# An antibody against CusF, substitution by substitution

A tyrosine on one strand of the cation efflux system protein CusF offers an antibody both a ring to lean on and a backbone to hydrogen-bond with. Methionines and acidic residues share the site.

Target: MRKVPPFALAALLALASPAWAQSVKATVTKVDPAAGKVTLDHERIPKLDMDAMTMAYKVKDPAMLKDLKSGDKVEFDVDEAGGQYTVTQIQKAK

Starting antibody Fv: VH: EVQLVESGGGLVQPGGSLRLSCAASGFTFSKDFMNWVRQAPGKGLEWVGQILNKPAGYTTHYAESVKGRFTISRDDSKNSLYLQMNSLKTEDTAVYYCARPDPRRSKNFYWGQGTTVTVSS VL: DIVMTQTPLSLSVTPGQPASISCKSSQSLQSSFGINYLNWVLQKPGQSPQRLIYEASKRDSGVPDRFSGSGSGTDFTLKISRVEAEDVGVYYCMQSREGYTFGQGTKLEIK

Predicted complex (target, then binder):
């Protein structure tokens, strides 16, 4: 019974997530759970040709906001969804 | 070839209003963030404000000197940018330029020839 | 608004000689991730302004290598190693960290 545990293999795959490699860096300046929005002071977003700025974004899922607060450093991804820029992933950075 | 043509300048009294237009061609106007910049006589450049694109909700940003008095809008179907100027002051006297990023990969402002606004009694 | 202060406001330079322009910002232009959002823009006589330098030190495409930018945080410098007649015009520093703000401009002339 000399098998690699399934949990070790799953943990390795989770560490290789593309979201960590391709995300835009930002600092959270405001969280508005009622509106489903987060305000981000973010770096340039190359895929949108968007300069660094502070801007409010809708989030894809309001649950993404649960553990975020002003001052948090994050990495996020944004896409155009339904004709609007929408945060599709956001996680605290270390 | 990018072209930006400003119009609508003129002489106006303090407290008056004026609307500037900018006609754009030679690029995909609807994707770009657009800016207004001005230059007072014998002075340097001053950024007036910006309007983002439709996916960014047409969000606007303004210099403090014009906030509450000036409104930027756009009509993507007409490739047109607008500046509504209200409560004009003599300090608003300037040549007004609309500006956009250089269509080559380097992000310059590319500017028209400007339109002159004179605010004087 | 972030205030940008340039010095000097004018330069008169013999062709082939160096020139240096200083720019200070009232707030740091360095992002929390180390990028300095400082640009240098040249307005040649009768022309629209064109960017020379972005991110404090990166030359735009087609800009001669006699132009160089340096600095970080609140203090920035544009250097021209050998001024040529085509370099005449007004040079502006411009922050792009929060909106855009120009310095007062530095007029460069050939003497």
């Amino acid at each position: 019974m000399r098998k690699v545990p399934p949990f070790a293999l799953a943990a390795l795959l989770a560490l290789a997530s593309p979201a960590w490699a391709q995300s835009v860096k930002a600092t959270v300046t405001k969280v508005d759970p009622a509106a489903g929005k987060v305000t981000l002071d973010h770096e340039r977003i190359p895929k949108l040709d968007m300069d660094a700025m502070t801007m409010a974004y809708k989030v894809k899922d309001p649950a993404m906001l649960k553990d975020l607060k002003s001052g948090d450093k994050v990495e996020f991804d944004v896409d155009e969804a339904g004709g609007q820029y929408t945060v599709t992933q956001i996680q605290k950075a270390k | 070839e990018v072209q930006l043509v400003e119009s609508g300048g003129g002489l106006v009294q303090p407290g008056g209003s004026l609307r500037l237009s900018c006609a754009a061609s030679g690029f995909t106007f609807s994707k770009d963030f657009m800016n207004w910049v001005r230059q007072a006589p014998g002075k340097g450049l001053e950024w007036v404000g910006q309007i983002l694109n439709k996916p960014a909700g047409y969000t606007t940003h303004y210099a403090e000197s014009v906030k509450g008095r000036f409104t930027i809008s756009r009509d993507d179907s007409k490739n047109s940018l607008y500046l509504q100027m209200n409560s004009l002051k003599t300090e608003d006297t300037a040549v007004y330029y609309c500006a956009r990023p250089d269509p080559r990969r380097s992000k310059n402002f590319y500017w028209g020839q400007g339109t002159t606004v004179t605010v004087s009694s | 608004d972030i205030v940008m202060t340039q010095t000097p406001l004018s330069l008169s330079v013999t062709p082939g000689q160096p020139a240096s322009i200083s720019c200070k910002s009232s707030q740091s232009l360095q992002s929390s991730f180390g990028i300095n959002y400082l640009n240098w823009v040249l307005q040649k006589p009768g022309q629209s302004p064109q960017r020379l330098i972005y991110e404090a030190s990166k030359r735009d495409s087609g800009v001669p290598d006699r132009f160089s930018g340096s600095g970080s945080g609140t203090d920035f410098t544009l250097k021209i190693s050998r001024v040529e007649a085509e370099d005449v015009g007004v040079y502006y520093c411009m922050q792009s960290r929060e909106g855009y703000t120009f310095g007062q401009g530095t007029k460069l002339e050939i003497k």

All structures and outcomes here are computed predictions, plausible but untested by experiment. H: and L: mark the antibody's heavy and light chains, each numbered sequentially, and unprefixed residues belong to CusF. Each variant is built on and compared with the template, the best design so far.

## CDR-H2 and the strand carrying Y85

What follows from H:P55H + L:S31K?

Result: The variant is predicted to bind more weakly. Histidine keeps proline's backbone hydrogen bond to Y85 and reaches G83, but H:N53 stops packing against Y85. L:K31 trades serine's hydrogen bond with E43 for a salt bridge to D41 and nearby packing. Added contacts need not mean a better fit.

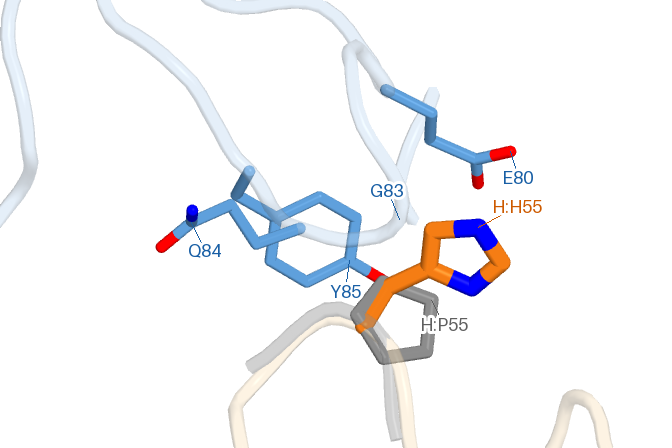
H:P55H beside E80, G83, Q84 and Y85, with the old side chain gray, the new one orange and target residues blue. Here and below, any dashes link polar atoms that lie close in one sampled model; the text follows the consensus of the predictions, so the two can differ.

How does H:P55A + H:K107E fare?

Result: Tighter binding is predicted, and this becomes the template. Alanine preserves proline's contacts with E80, Q84 and Y85. In CDR-H3, glutamate gives up lysine's salt bridge to D49 and finds no steady partner, so the contacts leave the gain unexplained.

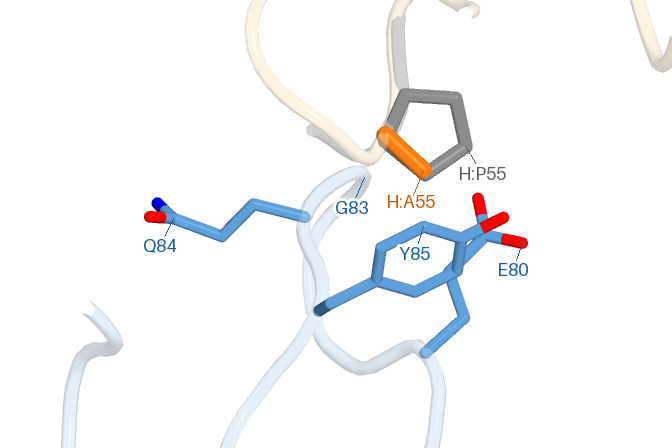
H:P55A beside E80, Q84 and Y85.

What about H:T59F + L:R97P?

Result: This pair is predicted to bind more weakly. Both original residues only graze the target; phenylalanine merely brushes T54, and proline loses touch. The neighboring L:E98 gains a hydrogen bond to T54 but sits close to D41, where like charges may repel.

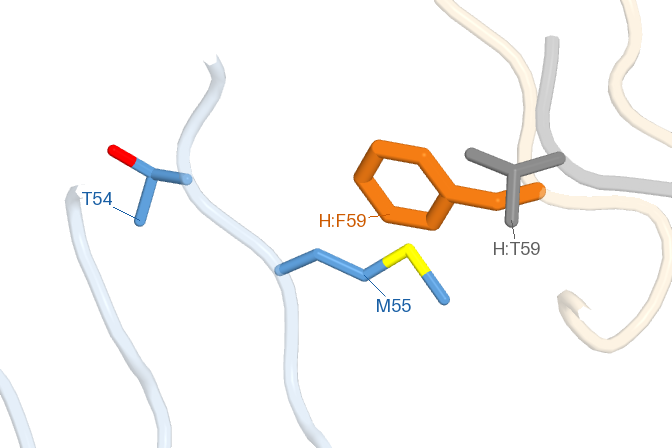
H:T59F near T54 and M55.

Where does H:F33V + H:A55R lead?

Result: Binding is predicted to be far weaker, with no reliable placement of the antibody. In the template, H:F33 rests on D49 and M50, and H:A55 on E80, Q84 and Y85. Losing the ring or crowding that strand could be responsible.

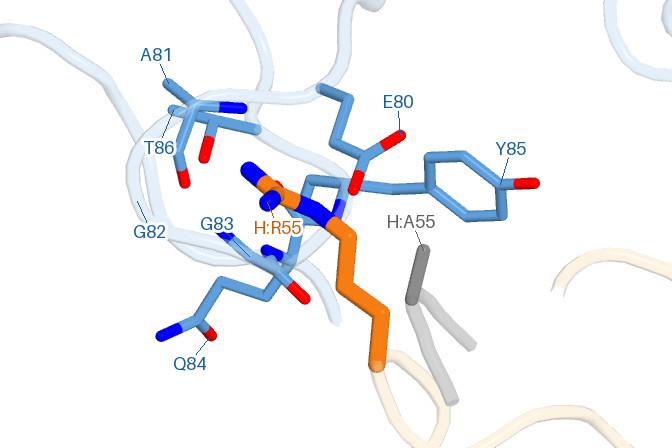
H:A55R overlaid on the template's pose, near E80, Q84 and Y85.

## CDR-L1 near E43, CDR-H2 near the methionines

What do H:A56I + L:F33E do together?

Result: The variant is predicted to bind far more weakly, and its position is uncertain. Branched isoleucine replaces an alanine lying against M55 and Y85. Glutamate replaces a ring covering K25, A26, E43 and K73, plausibly sacrificing packing while bringing negative charge toward E43.

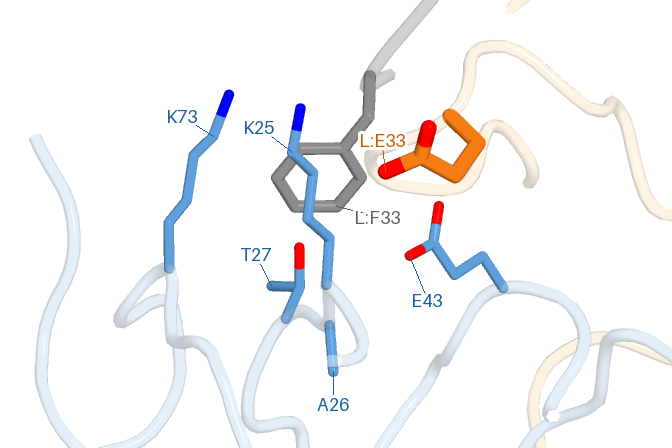
L:F33E beside K25, A26, E43 and K73.

And H:N53E + L:I35L?

Result: Much weaker binding is predicted, without a trustworthy bound structure. H:N53 hydrogen-bonds to Y85 in the template, whereas L:I35 only skims E43. Glutamate is longer than asparagine and lacks its amide donor, which may matter, though neither substitution is tested alone.

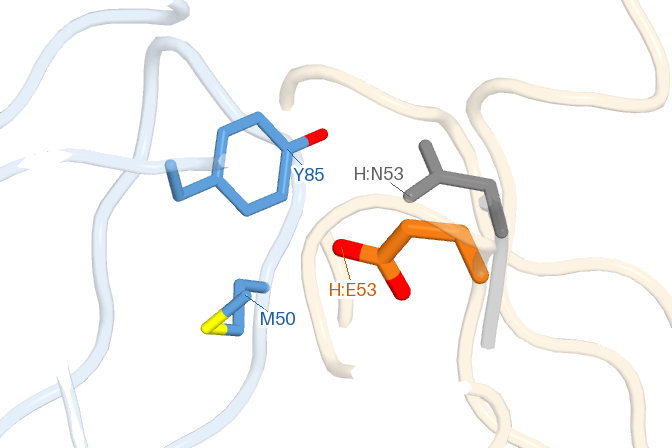
H:N53E overlaid on the template's pose, near M50 and Y85.

What happens with H:A56F + L:G99L?

Result: It is predicted to bind more tightly, and both substitutions carry forward. Where alanine meets M55 and Y85, phenylalanine also reaches M50 and Y57. Flexible methionines and tyrosine rings make good company for an aromatic side chain. The antibody shifts, bringing H:L52 against M55 and taking H:A55 off E80. L:L99, like the glycine before it, has no steady contact, so the ring is the likelier contributor, although an indirect effect of leucine remains possible.

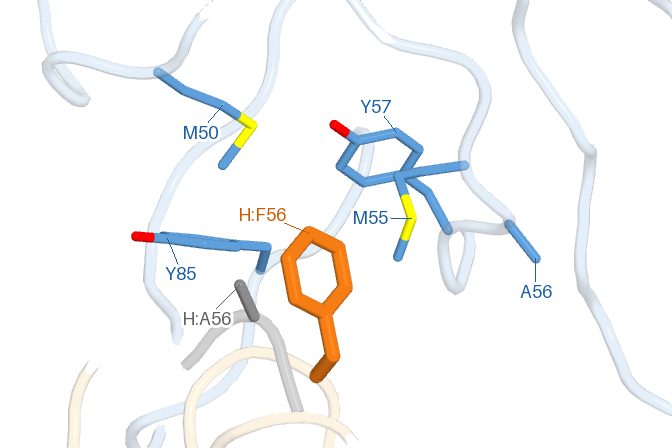
H:A56F among M50, M55, Y57 and Y85.

How does the template take H:R104E + L:F33Y?

Result: Predicted binding is far weaker, and no dependable arrangement emerges. H:R104 lightly touches D51, so reversing its charge may cause repulsion. Tyrosine adds a hydroxyl to a ring already seated against K25, A26, H42 and E43, which may also cost something.

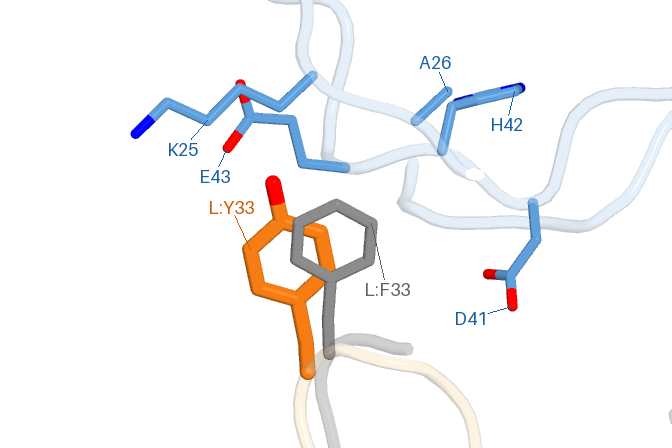
L:F33Y overlaid on the template's pose, near K25, A26, H42 and E43.

## Around A52 and M55

What comes of H:K54A + L:Y37N?

Result: Predicted binding is about the same, and the template stays. Alanine brushes G83 and Q84 just as lysine does. The shorter asparagine loses tyrosine's hydrogen bond to the A52 backbone, suggesting that this bond is dispensable here.

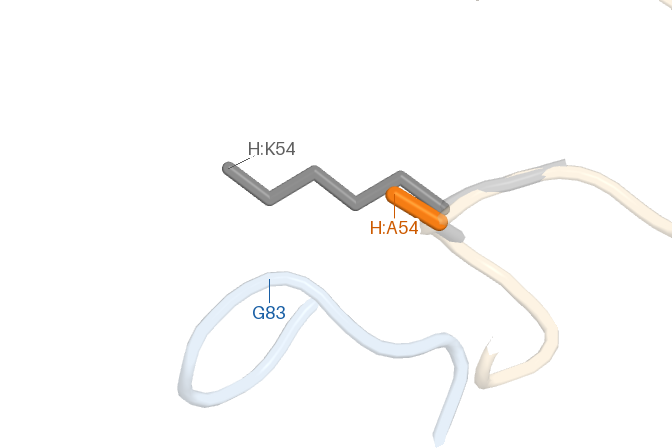
H:K54A near G83.

What of L:S31D + L:I35V, both in CDR-L1?

Result: The antibody is predicted to bind much more weakly and cannot be placed with confidence. The original serine and isoleucine make only glancing contact, with D41 and A52 respectively. An aspartate facing D41 is a reasonable suspect, but valine may contribute.

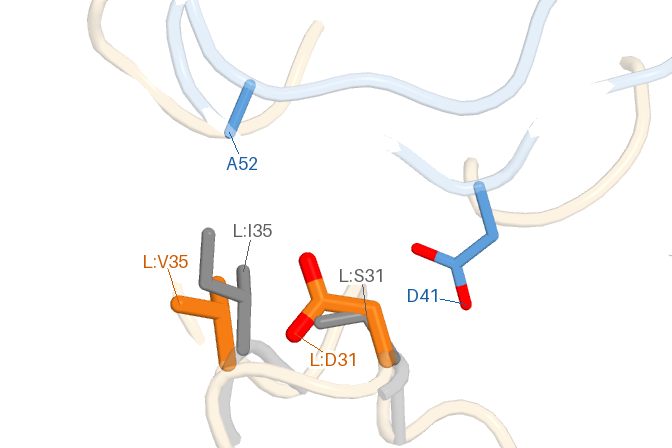
L:S31D + L:I35V overlaid on the template's pose, near D41 and A52.

How about H:L52I + H:E107L?

Result: Far weaker binding is predicted. Isoleucine loses leucine's packing on M55, and H:L107 loses glutamate's faint touch on M53, a residue that H:F33 now meets. Moving a branch closer to the backbone may spoil a fit even when hydrophobicity hardly changes.

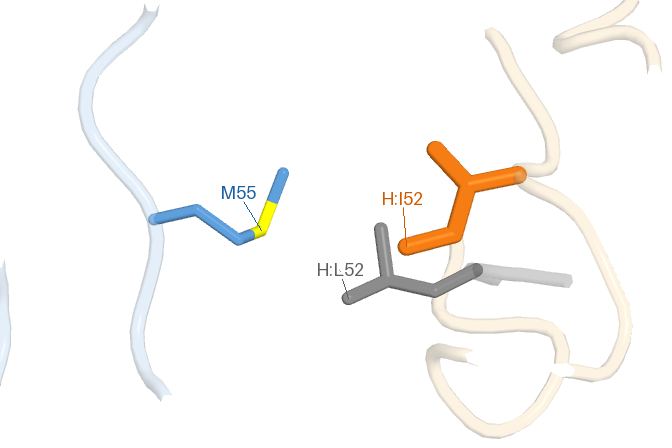
H:L52I beside M55.

What do the adjacent substitutions H:A55V + H:F56L bring?

Result: This variant is predicted to bind far more weakly, its orientation unresolved. Valine adds branching where the backbone bonds to Y85, and leucine removes the ring spanning M50, M55, Y57 and Y85. Either could unseat the loop.

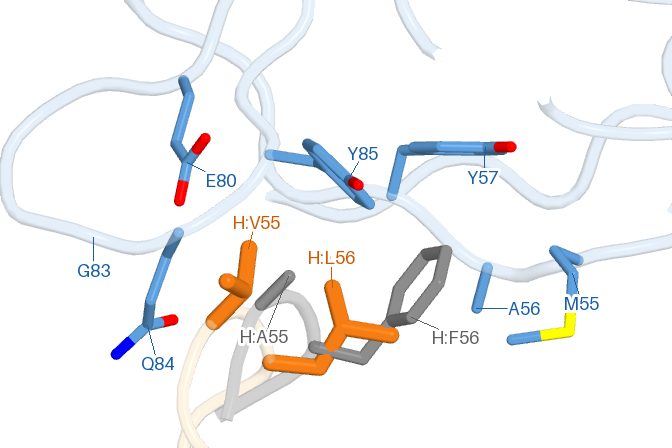
H:A55V + H:F56L overlaid on the template's pose, near M55, Y57 and Y85.

## The surface of K25, A26 and H42

What is the effect of L:F33T + L:R97K?

Result: The prediction is much weaker binding. Threonine only grazes E43, where phenylalanine covers K25, A26, H42 and E43. Lysine keeps arginine's charge but loses its salt bridge to D41, just brushing T54. Size and reach both appear relevant.

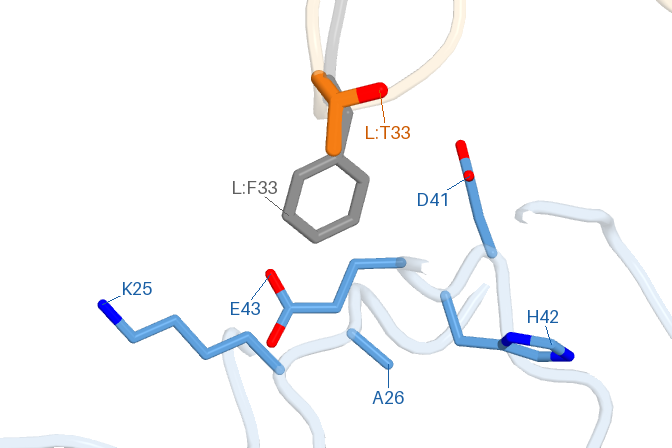
L:F33T beside K25, A26, H42 and E43.

And two tryptophans, H:G57W + L:F33W?

Result: The pair is predicted to bind more weakly. Unlike glycine, which skims Q84, H:W57 lies against K58 and Q84 and hydrogen-bonds to the Y85 backbone. L:W33 gains a bond to the H42 backbone but leaves A26. The antibody shifts, adding hydrogen bonds to Q84 and K37, so the contacts do not readily explain the decline.

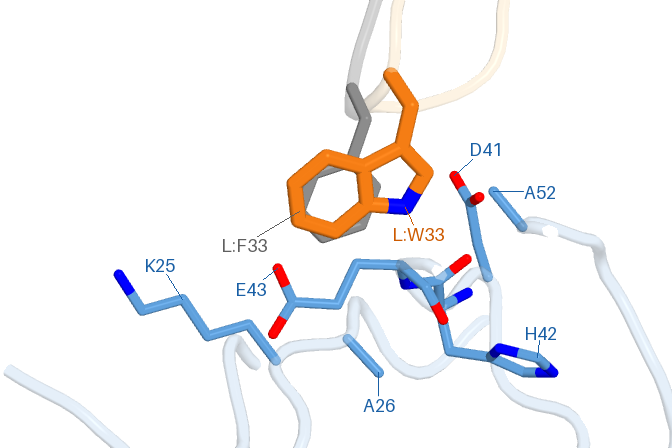
L:F33W beside K25, A26, H42 and E43.

## CDR-H3 and the loop carrying D49 and D51

Where does H:A55P + H:P101Q take the design?

Result: It is predicted to bind more tightly and becomes the template. The restored proline keeps alanine's packing and backbone bond with Y85. Neither residue at H:101 contacts the target steadily, yet H:P103 gains a backbone bond with D51 and H:R104 settles against D49. Removing a proline may let CDR-H3 rearrange, though the substitutions are not separated. The gain comes despite H:R105 approaching the like-charged R44 and H:L52 leaving M55.

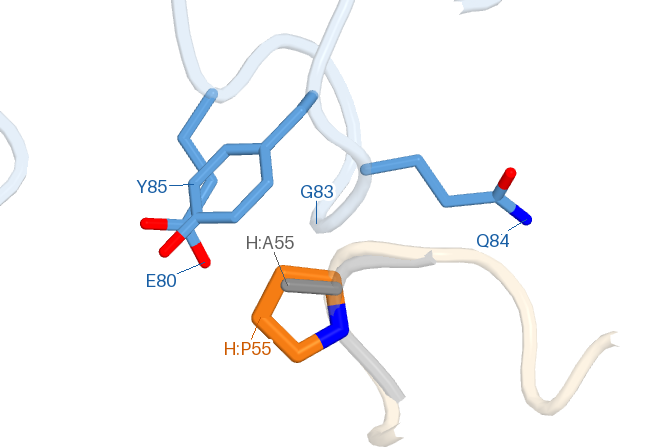
H:A55P beside E80, Q84 and Y85.

What does H:P103T + L:Y37R do?

Result: Predicted binding is essentially unchanged, so the template stands. Threonine retains the backbone bond with D51 and adds packing on M53, while arginine takes over tyrosine's bond to A52. Gains elsewhere may offset the lost salt bridge between H:R105 and D49.

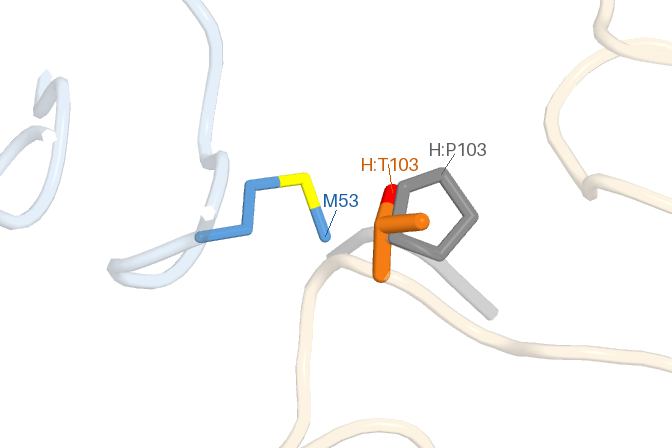
H:P103T beside M53.

How does H:F33V + L:S32N compare?

Result: It is predicted to bind more weakly. Valine loses phenylalanine's contact with M55. Asparagine keeps the bond to T27 and its own backbone's bond to D41, but drops serine's side-chain bond to D41. The CDR-H3 contacts around D49 and D51 also reshuffle, leaving several possible causes.

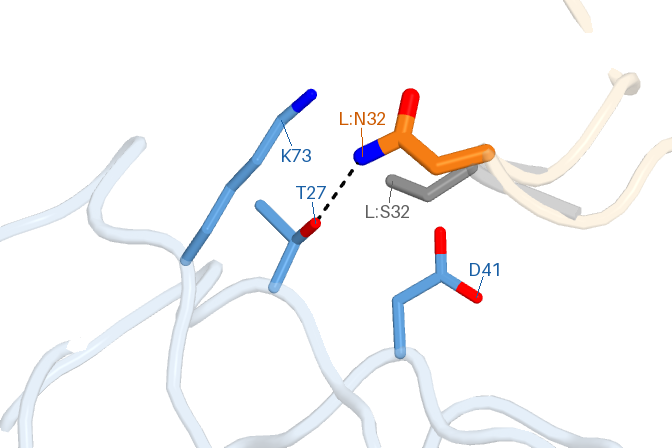
L:S32N beside T27, D41 and K73.

## The whole interface

The best design carries H:A56F + H:P101Q + H:K107E + L:G99L, with H:P55 restored, and is predicted to bind far more tightly than the starting antibody.

Its sequence: VH: EVQLVESGGGLVQPGGSLRLSCAASGFTFSKDFMNWVRQAPGKGLEWVGQILNKPFGYTTHYAESVKGRFTISRDDSKNSLYLQMNSLKTEDTAVYYCARQDPRRSENFYWGQGTTVTVSS VL: DIVMTQTPLSLSVTPGQPASISCKSSQSLQSSFGINYLNWVLQKPGQSPQRLIYEASKRDSGVPDRFSGSGSGTDFTLKISRVEAEDVGVYYCMQSRELYTFGQGTKLEIK

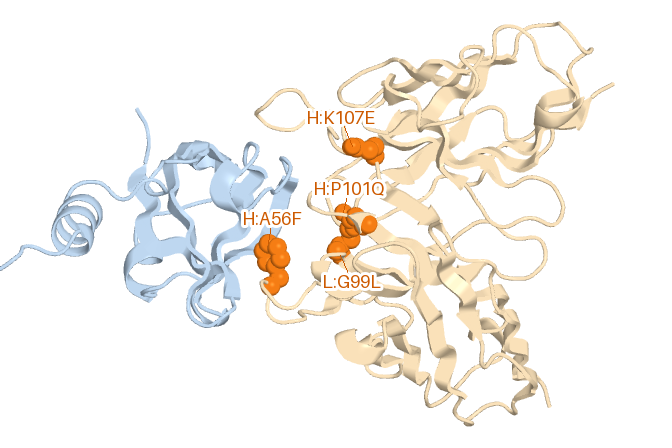
The final complex, with CusF pale blue, the antibody pale orange and side chains that differ from the start as orange spheres.

What, then, does CusF want? The predictions favor phenylalanine at H:56 among M50, M55, Y57 and Y85, next to a compact proline or alanine at H:55 whose backbone bonds to Y85. They also favor phenylalanine at H:33, against M55, and at L:33, against K25, A26, H42 and E43.

The acidic residues suit hydrogen-bond donors and well-placed positive charge: L:S32 and L:R97 for D41, H:R105 for D49, and H:S106 with the CDR-H3 backbone for D51. H:54, H:103 and L:37 appear more tolerant.

Because the substitutions come in pairs, advice on single positions is inference. Within that limit, the predictions argue against replacing those phenylalanines, enlarging H:55, putting isoleucine at H:52 or H:56, or setting acidic side chains beside D41, E43 or D51.